A nanobody against a Frateuria receiver domain

The target is a response regulator receiver domain-containing protein from Frateuria.

Target sequence: MTSPHDQHVSNRREPTDRAPGASAAVSRASSSARSLAILLVEDDALIRMDAADMLRDLGHDVVEAEYGPDAIAVLEGQPVDVLVTDVGLPGMSGTDLADRARRMQPGIGLVFATGDAELESRGGHHGAVILCKPYDSASLAESLRRARG

Starting nanobody (VHH) sequence: EVQLVESGGGLVQPGGSLRLSCAASGFTFSEQSMYWVRQAPGKGLEWVATITGYEDDTYYVDSVKGRFTISRDNAKKSLYLQMNSLRAEDTAVYYCARPIVRPTGVYTPDGKDYYRGQGTLVTVSS

Predicted structure:
Amino acid sequence: MTSPHDQHVSNRREPTDRAPGASAAVSRASSSARSLAILLVEDDALIRMDAADMLRDLGHDVVEAEYGPDAIAVLEGQPVDVLVTDVGLPGMSGTDLADRARRMQPGIGLVFATGDAELESRGGHHGAVILCKPYDSASLAESLRRARG
Amino acid sequence: EVQLVESGGGLVQPGGSLRLSCAASGFTFSEQSMYWVRQAPGKGLEWVATITGYEDDTYYVDSVKGRFTISRDNAKKSLYLQMNSLRAEDTAVYYCARPIVRPTGVYTPDGKDYYRGQGTLVTVSS
Repeated sequence: MTSPHDQHVSNRREPTDRAPGASAAVSRASSSARSLAILLVEDDALIRMDAADMLRDLGHDVVEAEYGPDAIAVLEGQPVDVLVTDVGLPGMSGTDLADRARRMQPGIGLVFATGDAELESRGGHHGAVILCKPYDSASLAESLRRARG
Repeated sequence: EVQLVESGGGLVQPGGSLRLSCAASGFTFSEQSMYWVRQAPGKGLEWVATITGYEDDTYYVDSVKGRFTISRDNAKKSLYLQMNSLRAEDTAVYYCARPIVRPTGVYTPDGKDYYRGQGTLVTVSS
């Protein structure tokens, strides 16, 4: 418990002007959580474009995929913080995609975008968030926060 | 540098079979999803089949399900497409493709973010 000035995160220094220490810690935590790598999977081009625009306006890096196999290719090639996927994808369901995503990248956050309230009761993916369609920027942002834990 | 070289195309009668091959080099082949795409005369590119790098799962466009089989041999860095029960509408230049993964972008089966070889022509005609 002896280190004062050299810390910037949570291990703070004590001296006189130190009210700043708390301010610095809050600033760092906020900064480190703002930009996420998002994989957005939605087969409807207009819905996907709108959602991608919302995510980019929130400050995130977004890769868009129309189909599950393309999303898997992204997961093979780069780390993803959160998968945001429609459940009713052609050829591979969003829940099947999420299962594969978790096996490939165990820490990945999951958001299922759906109009199906029944899916909300089906569980099976710990920490997964259901985002009901239609959604706006605020509910999308909240879903990302919840999916990150 | 990534190189993809397709072969095995030719003229075949309806109902016939062909096997396409693709030799890959310049990347870690076993870790990459690989695709076959095709372009019919006067048409845009159409996704045909995918085999993933993860667990070698396979996916097909509906028009070829049950007739075409995608496979890979990671030791030989080769991708294959076995085409059975060929139809006239299968006439196209077939390309072996590898997705170009970027931090941002849009992925579609026939998108511009794919590296492709020179292609091999398949003609199905009586």

The site comprises a strand from Asp61 to Ala65, a loop bearing Glu66 and Tyr67, a helix from Pro69 to Gly77 followed by Gln78, and a patch formed by Met92, Arg100, Arg103 and Met104. Residues are numbered sequentially along each chain, not by an antibody scheme. All structures are computed, and all effects on binding are predicted from them rather than measured. Each mutant is built on and compared with the current lead, initially the starting nanobody.

1. Pro109→Arg replaces a CDR3 proline that rests against target Tyr67. Predicted affinity rises, and the mutant becomes the current lead. Arg109 lies against target Glu66 and hydrogen-bonds to it through the backbone, while the pose shifts and binder Thr104 and Val106 take over from Gly105 in pairing with target Glu64. Proline lacks an amide hydrogen, so the gain may owe more to the backbone than to the new charge.

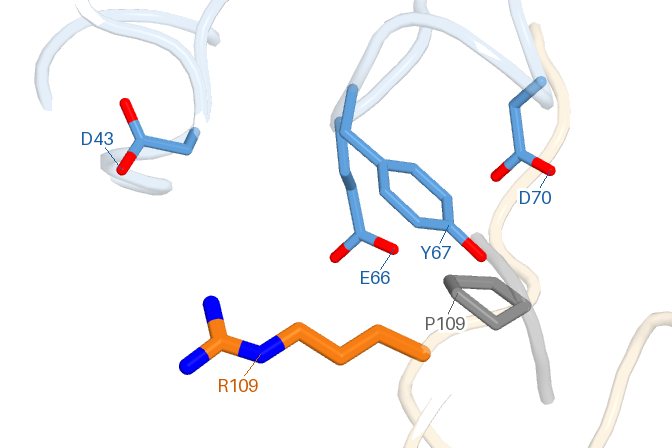
Pro109→Arg near target Glu66, Tyr67 and Asp70, with the old side chain gray, the new one orange and target residues blue. Throughout, dashed lines are the polar contacts of just the one model drawn; the text goes by what most predictions agree on, which may be fewer bonds.

2. Gly105→Ser adds a side chain where CDR3 only grazes target Val63 and Glu64. The substitution is predicted to impair binding and is set aside. In a shifted pose, binder Ser105 and Tyr107 pair with the backbone of target Glu64, displacing Thr104 and Val106 from that role. Glycine may allow a loop shape that serine strains.

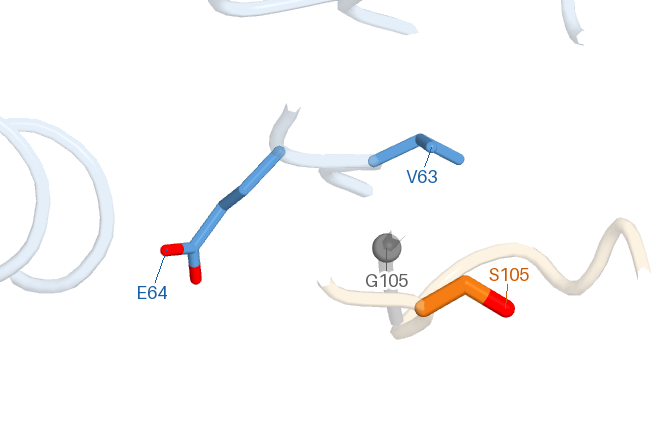
Gly105→Ser beside target Val63 and Glu64.

3. Tyr107→Pro changes a CDR3 residue that hydrogen-bonds to target Glu64 and lies against it and Glu66. Predicted affinity falls, so tyrosine stays. Proline scarcely reaches target Asp70, the pose moves, and binder Thr108 loses its hydrogen bonds to target Tyr67 and Asp70. Both the missing aromatic ring and the constrained backbone probably contribute.

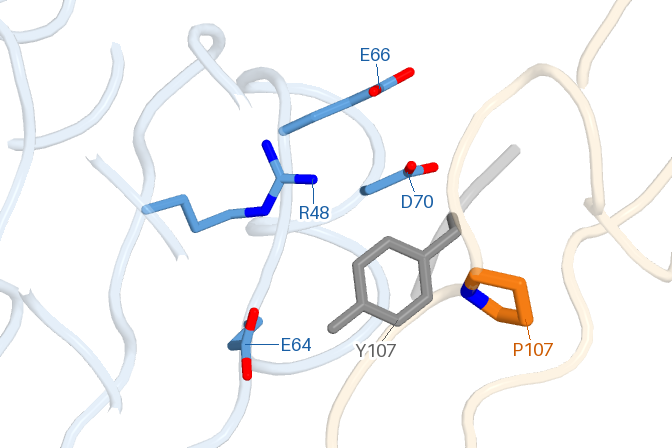
Tyr107→Pro with target Glu64, Glu66 and Asp70.

4. Val101→Ile, Thr104→Asn and Gly111→Ser alter CDR3 together. Val101 touches target Ala73 and Val74, Thr104 pairs with the backbone of target Glu64, and Gly111 has no persistent contact. The mutant is superior by the score, and all three substitutions are carried forward. In an adjusted pose, Ile101 reaches target Val74, Gly77 and Gln78, Asn104 hydrogen-bonds to the backbone of target Val62, and binder Gly105 again pairs with target Glu64. Ser111 finds no steady partner. Broader packing and the new hydrogen bond are plausible causes, but their contributions cannot be separated.

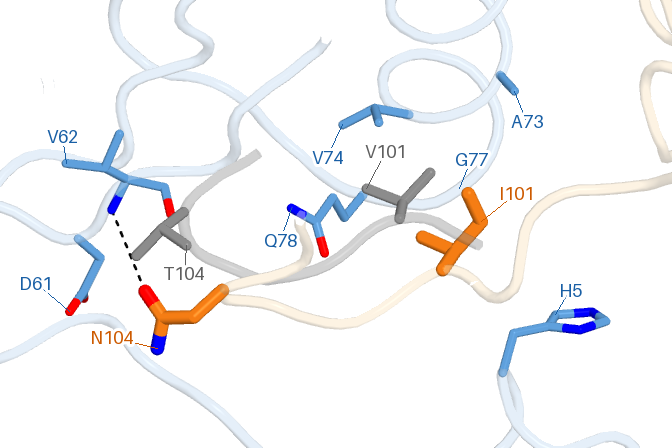
Val101→Ile and Thr104→Asn with target Val62, Val74, Gly77 and Gln78, the old binder overlaid on the new pose.

5. Glu55→Phe exchanges a CDR2 carboxylate, salt-bridged to target Arg100, for an aromatic ring. Predicted affinity increases, making this the current lead. Phe55 lies against target Arg100, Arg103 and Met104, and a change of pose brings binder Lys112 onto target Asp70. Methionine and the long arginine side chains offer a ring considerable surface, which apparently outweighs the lost ion pair.

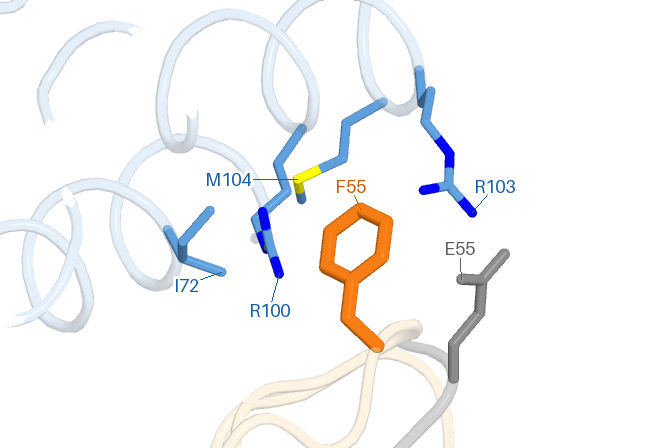
Glu55→Phe with target Arg100, Arg103 and Met104.

6. Ser33→Gly acts on a CDR1 residue that hydrogen-bonds to target Glu76 through both backbone and hydroxyl. Predicted affinity falls sharply, and serine is retained. Glycine keeps only the backbone bond, suggesting that the hydroxyl's bond to the carboxylate matters greatly.

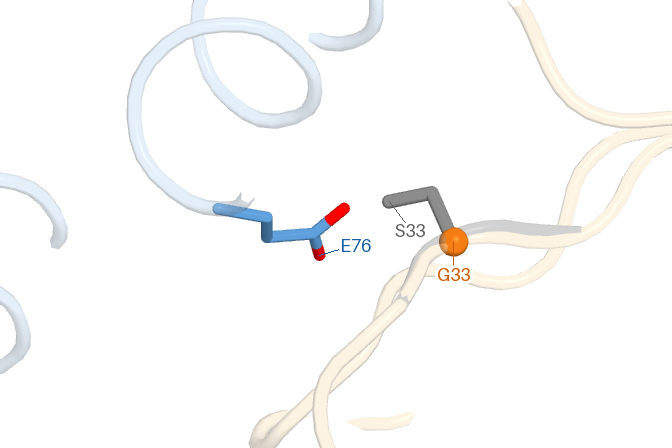
Ser33→Gly beside target Glu76, the old binder overlaid on the new pose.

7. Asp57→Trp replaces a CDR2 residue that forms a salt bridge with target Arg100. This mutant is inferior by the score and is dropped. Tryptophan contacts target Met92 and Arg100 as the pose shifts. Unlike at binder position 55, packing seems not to repay the lost charge, perhaps because Asp57 supplies the remaining salt bridge to that arginine.

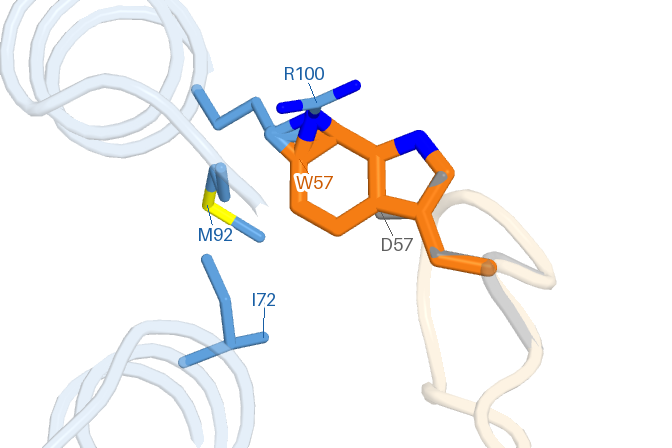
Asp57→Trp with target Met92 and Arg100, the old binder overlaid on the new pose.

8. Ile101→Ser puts a small polar group where CDR3 covers target Ala73, Val74 and Gln78. Predicted affinity decreases, leaving the current lead in place. Serine touches target Gly77 and hydrogen-bonds to its backbone, probably a poor exchange for nonpolar contact with the helix.

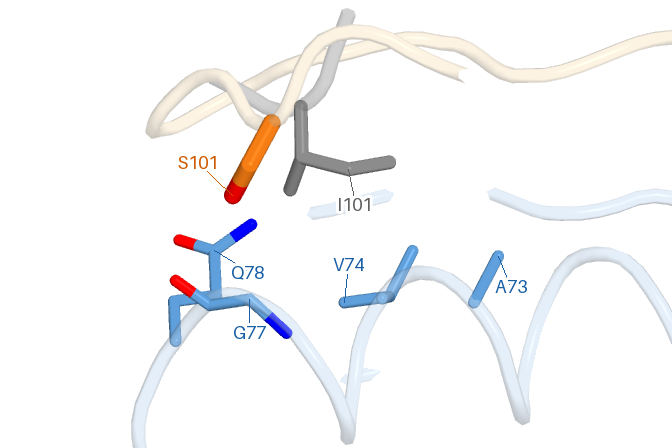
Ile101→Ser with target Ala73, Val74, Gly77 and Gln78.

9. Arg102→Gly removes a CDR3 side chain that only brushes target Val63 and Gln78. The substitution is predicted to be very harmful and is not kept. Glycine makes equally faint contact, and binder Ile101 loses touch with target Gln78. The contacts do not explain so large an effect; greater loop flexibility or the loss of positive charge near an acidic site might.

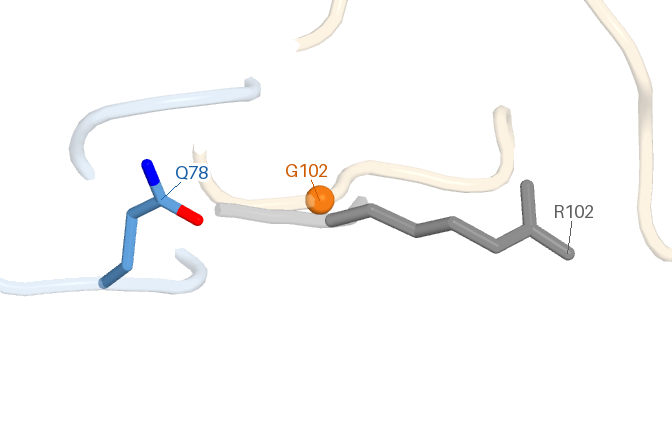
Arg102→Gly near target Gln78, the old binder overlaid on the new pose.

10. Gly105→Ser is now made in a lead whose glycine pairs with the backbone of target Glu64. Predicted affinity falls steeply, and glycine stays. Serine preserves the pairing, and in the shifted pose binder Asn104 even gains hydrogen bonds to target Asp61 and Val62. The penalty is not evident in the contacts and may reflect backbone strain.

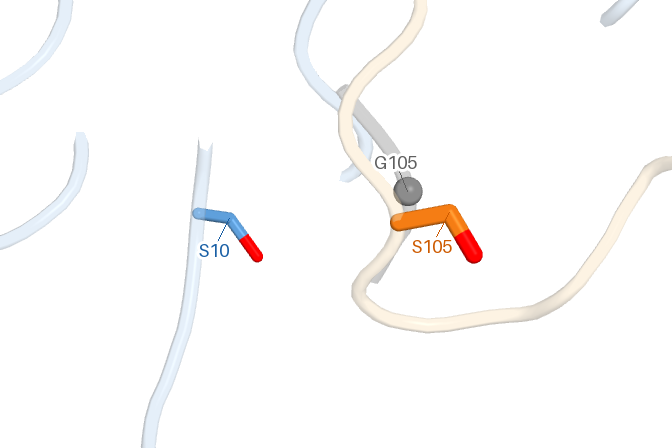
Gly105→Ser with target Ser10, the old binder overlaid on the new pose.

11. Gly105→Lys places a long, positive side chain on the same residue, opposite target Glu64. It is predicted to impair binding and is discarded. The backbone hydrogen bond again survives. Since lysine costs less than serine in this lead, the likely issue is the loss of glycine's conformational freedom more than bulk.

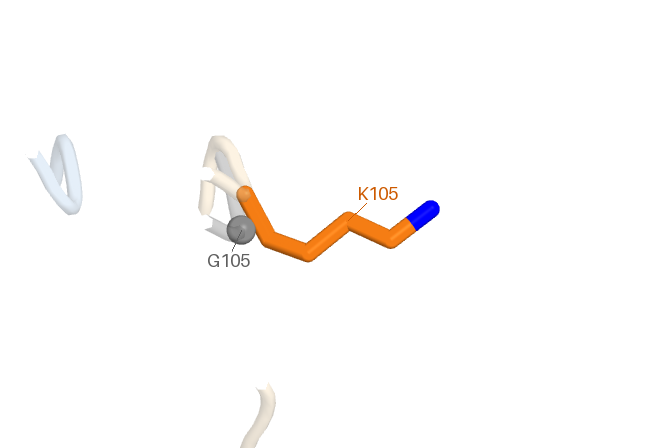
Gly105→Lys, with no target residue close enough to be drawn.

12. Thr52→Ile makes a CDR2 residue that touches target Ile72 more hydrophobic. Predicted affinity is essentially unchanged, and the current lead keeps threonine. Isoleucine contacts target Pro69 instead, apparently trading one nonpolar contact for another of similar worth.

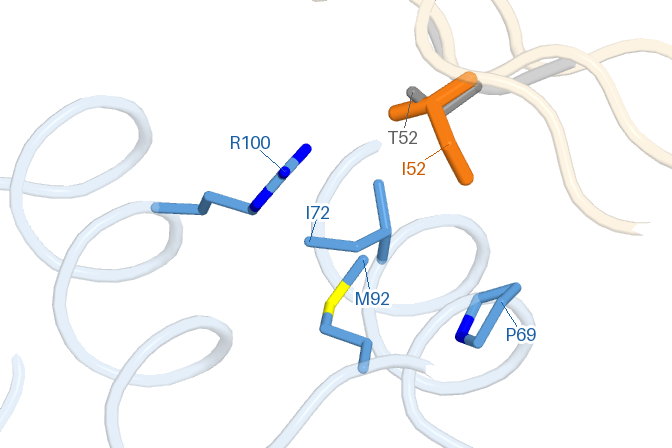
Thr52→Ile with target Pro69 and Ile72.

13. Ser33→Ala leaves a methyl group at the CDR1 position whose hydroxyl and backbone both bond to target Glu76. The mutant is far inferior by the score and is set aside. Alanine keeps the backbone bond and touches target Ala73; other contacts form elsewhere, but binder Lys112 loses its salt bridge to target Asp70. Glycine and alanine both lack the hydroxyl, making its loss the likeliest common cause.

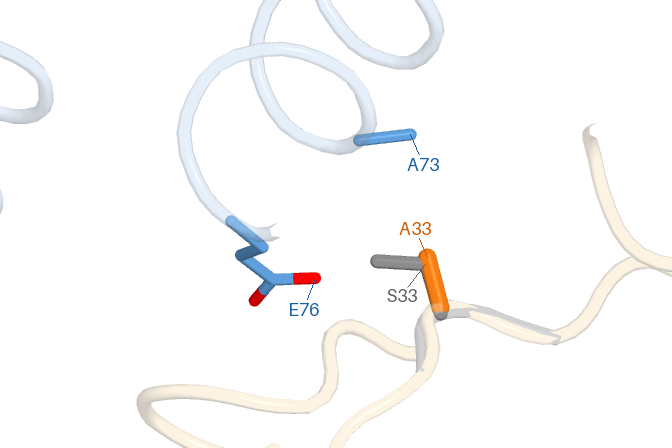
Ser33→Ala with target Ala73 and Glu76, the old binder overlaid on the new pose.

14. Ile101→Glu introduces a charge where CDR3 meets target Ala73, Val74 and Gln78. Predicted affinity decreases greatly, so isoleucine remains. Glutamate only skims target Gly77 and Gln78, while binder Phe55 and Lys112 lose contact with target Met104 and Asp70, respectively. Like serine, it gives up nonpolar packing, and its charge probably adds a penalty beside an acidic surface.

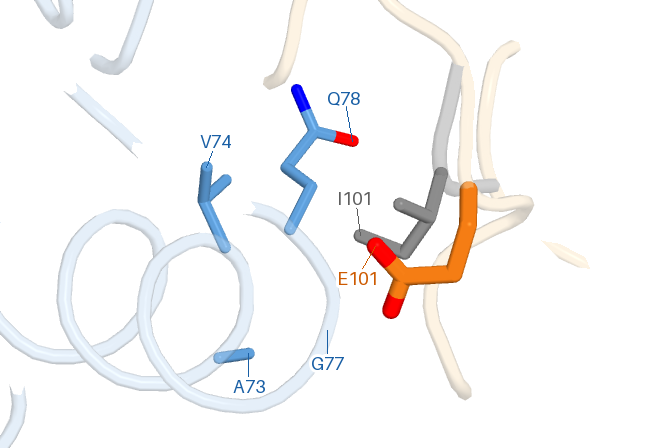
Ile101→Glu with target Ala73, Val74, Gly77 and Gln78, the old binder overlaid on the new pose.

15. Tyr107→Glu, Thr108→Asn and Arg109→Pro change consecutive CDR3 residues. Tyr107 lies against target Val63, Asp70 and Val74 and pairs with the backbone of Glu64 and Glu66. Binder Thr108 touches target Glu66, while Arg109 bonds to that glutamate and contacts target Tyr67. The combination is predicted to impair binding severely and is not adopted. The pose shifts, none of the new residues holds a steady contact, and binder Tyr35 and Asn104 lose hydrogen bonds. Lost packing, charge repulsion and proline's restricted backbone could all contribute.

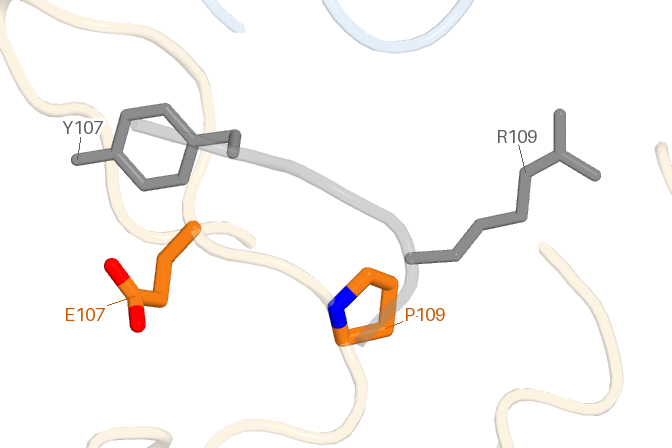
Tyr107→Glu and Arg109→Pro, the old binder overlaid on the new pose, with no target residue close enough to be drawn.

The best design overall is mutant 5, which carries Glu55→Phe, Val101→Ile, Thr104→Asn, Pro109→Arg and Gly111→Ser. Its predicted affinity is far above that of the starting nanobody, and its interface is modelled with confidence.

Final sequence: EVQLVESGGGLVQPGGSLRLSCAASGFTFSEQSMYWVRQAPGKGLEWVATITGYFDDTYYVDSVKGRFTISRDNAKKSLYLQMNSLRAEDTAVYYCARPIIRPNGVYTRDSKDYYRGQGTLVTVSS

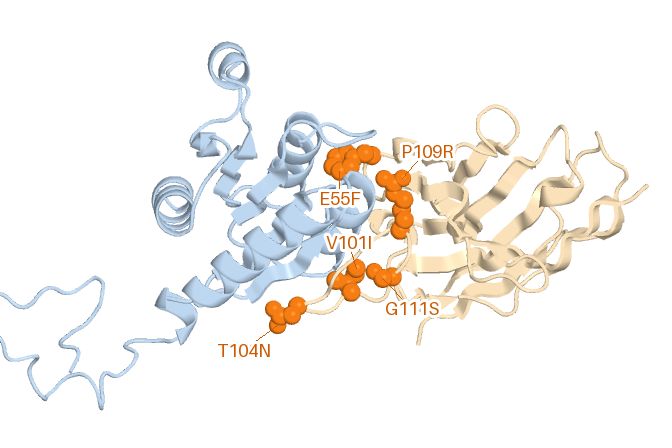
The final complex, with the target pale blue, the binder pale orange and side chains that differ from the start as orange spheres.

Along the target's strand and adjoining loop, the predictions favor a CDR3 that pairs backbone to backbone, with glycine at binder position 105, tyrosine at 107 and arginine rather than proline at 109. Against the neighboring helix, they favor a hydroxyl at binder position 33 for target Glu76 and a branched nonpolar residue at 101 for target Ala73 and Val74. Around target Arg100, they prefer a mixed CDR2 surface, aromatic at 55 and acidic at 57, while position 52 accepts threonine or isoleucine. In the binder, they disfavor removing the Ser33 hydroxyl, replacing Asp57 with tryptophan, making position 101 polar or acidic, reducing Arg102 to glycine, adding a side chain at 105 and placing proline at 107.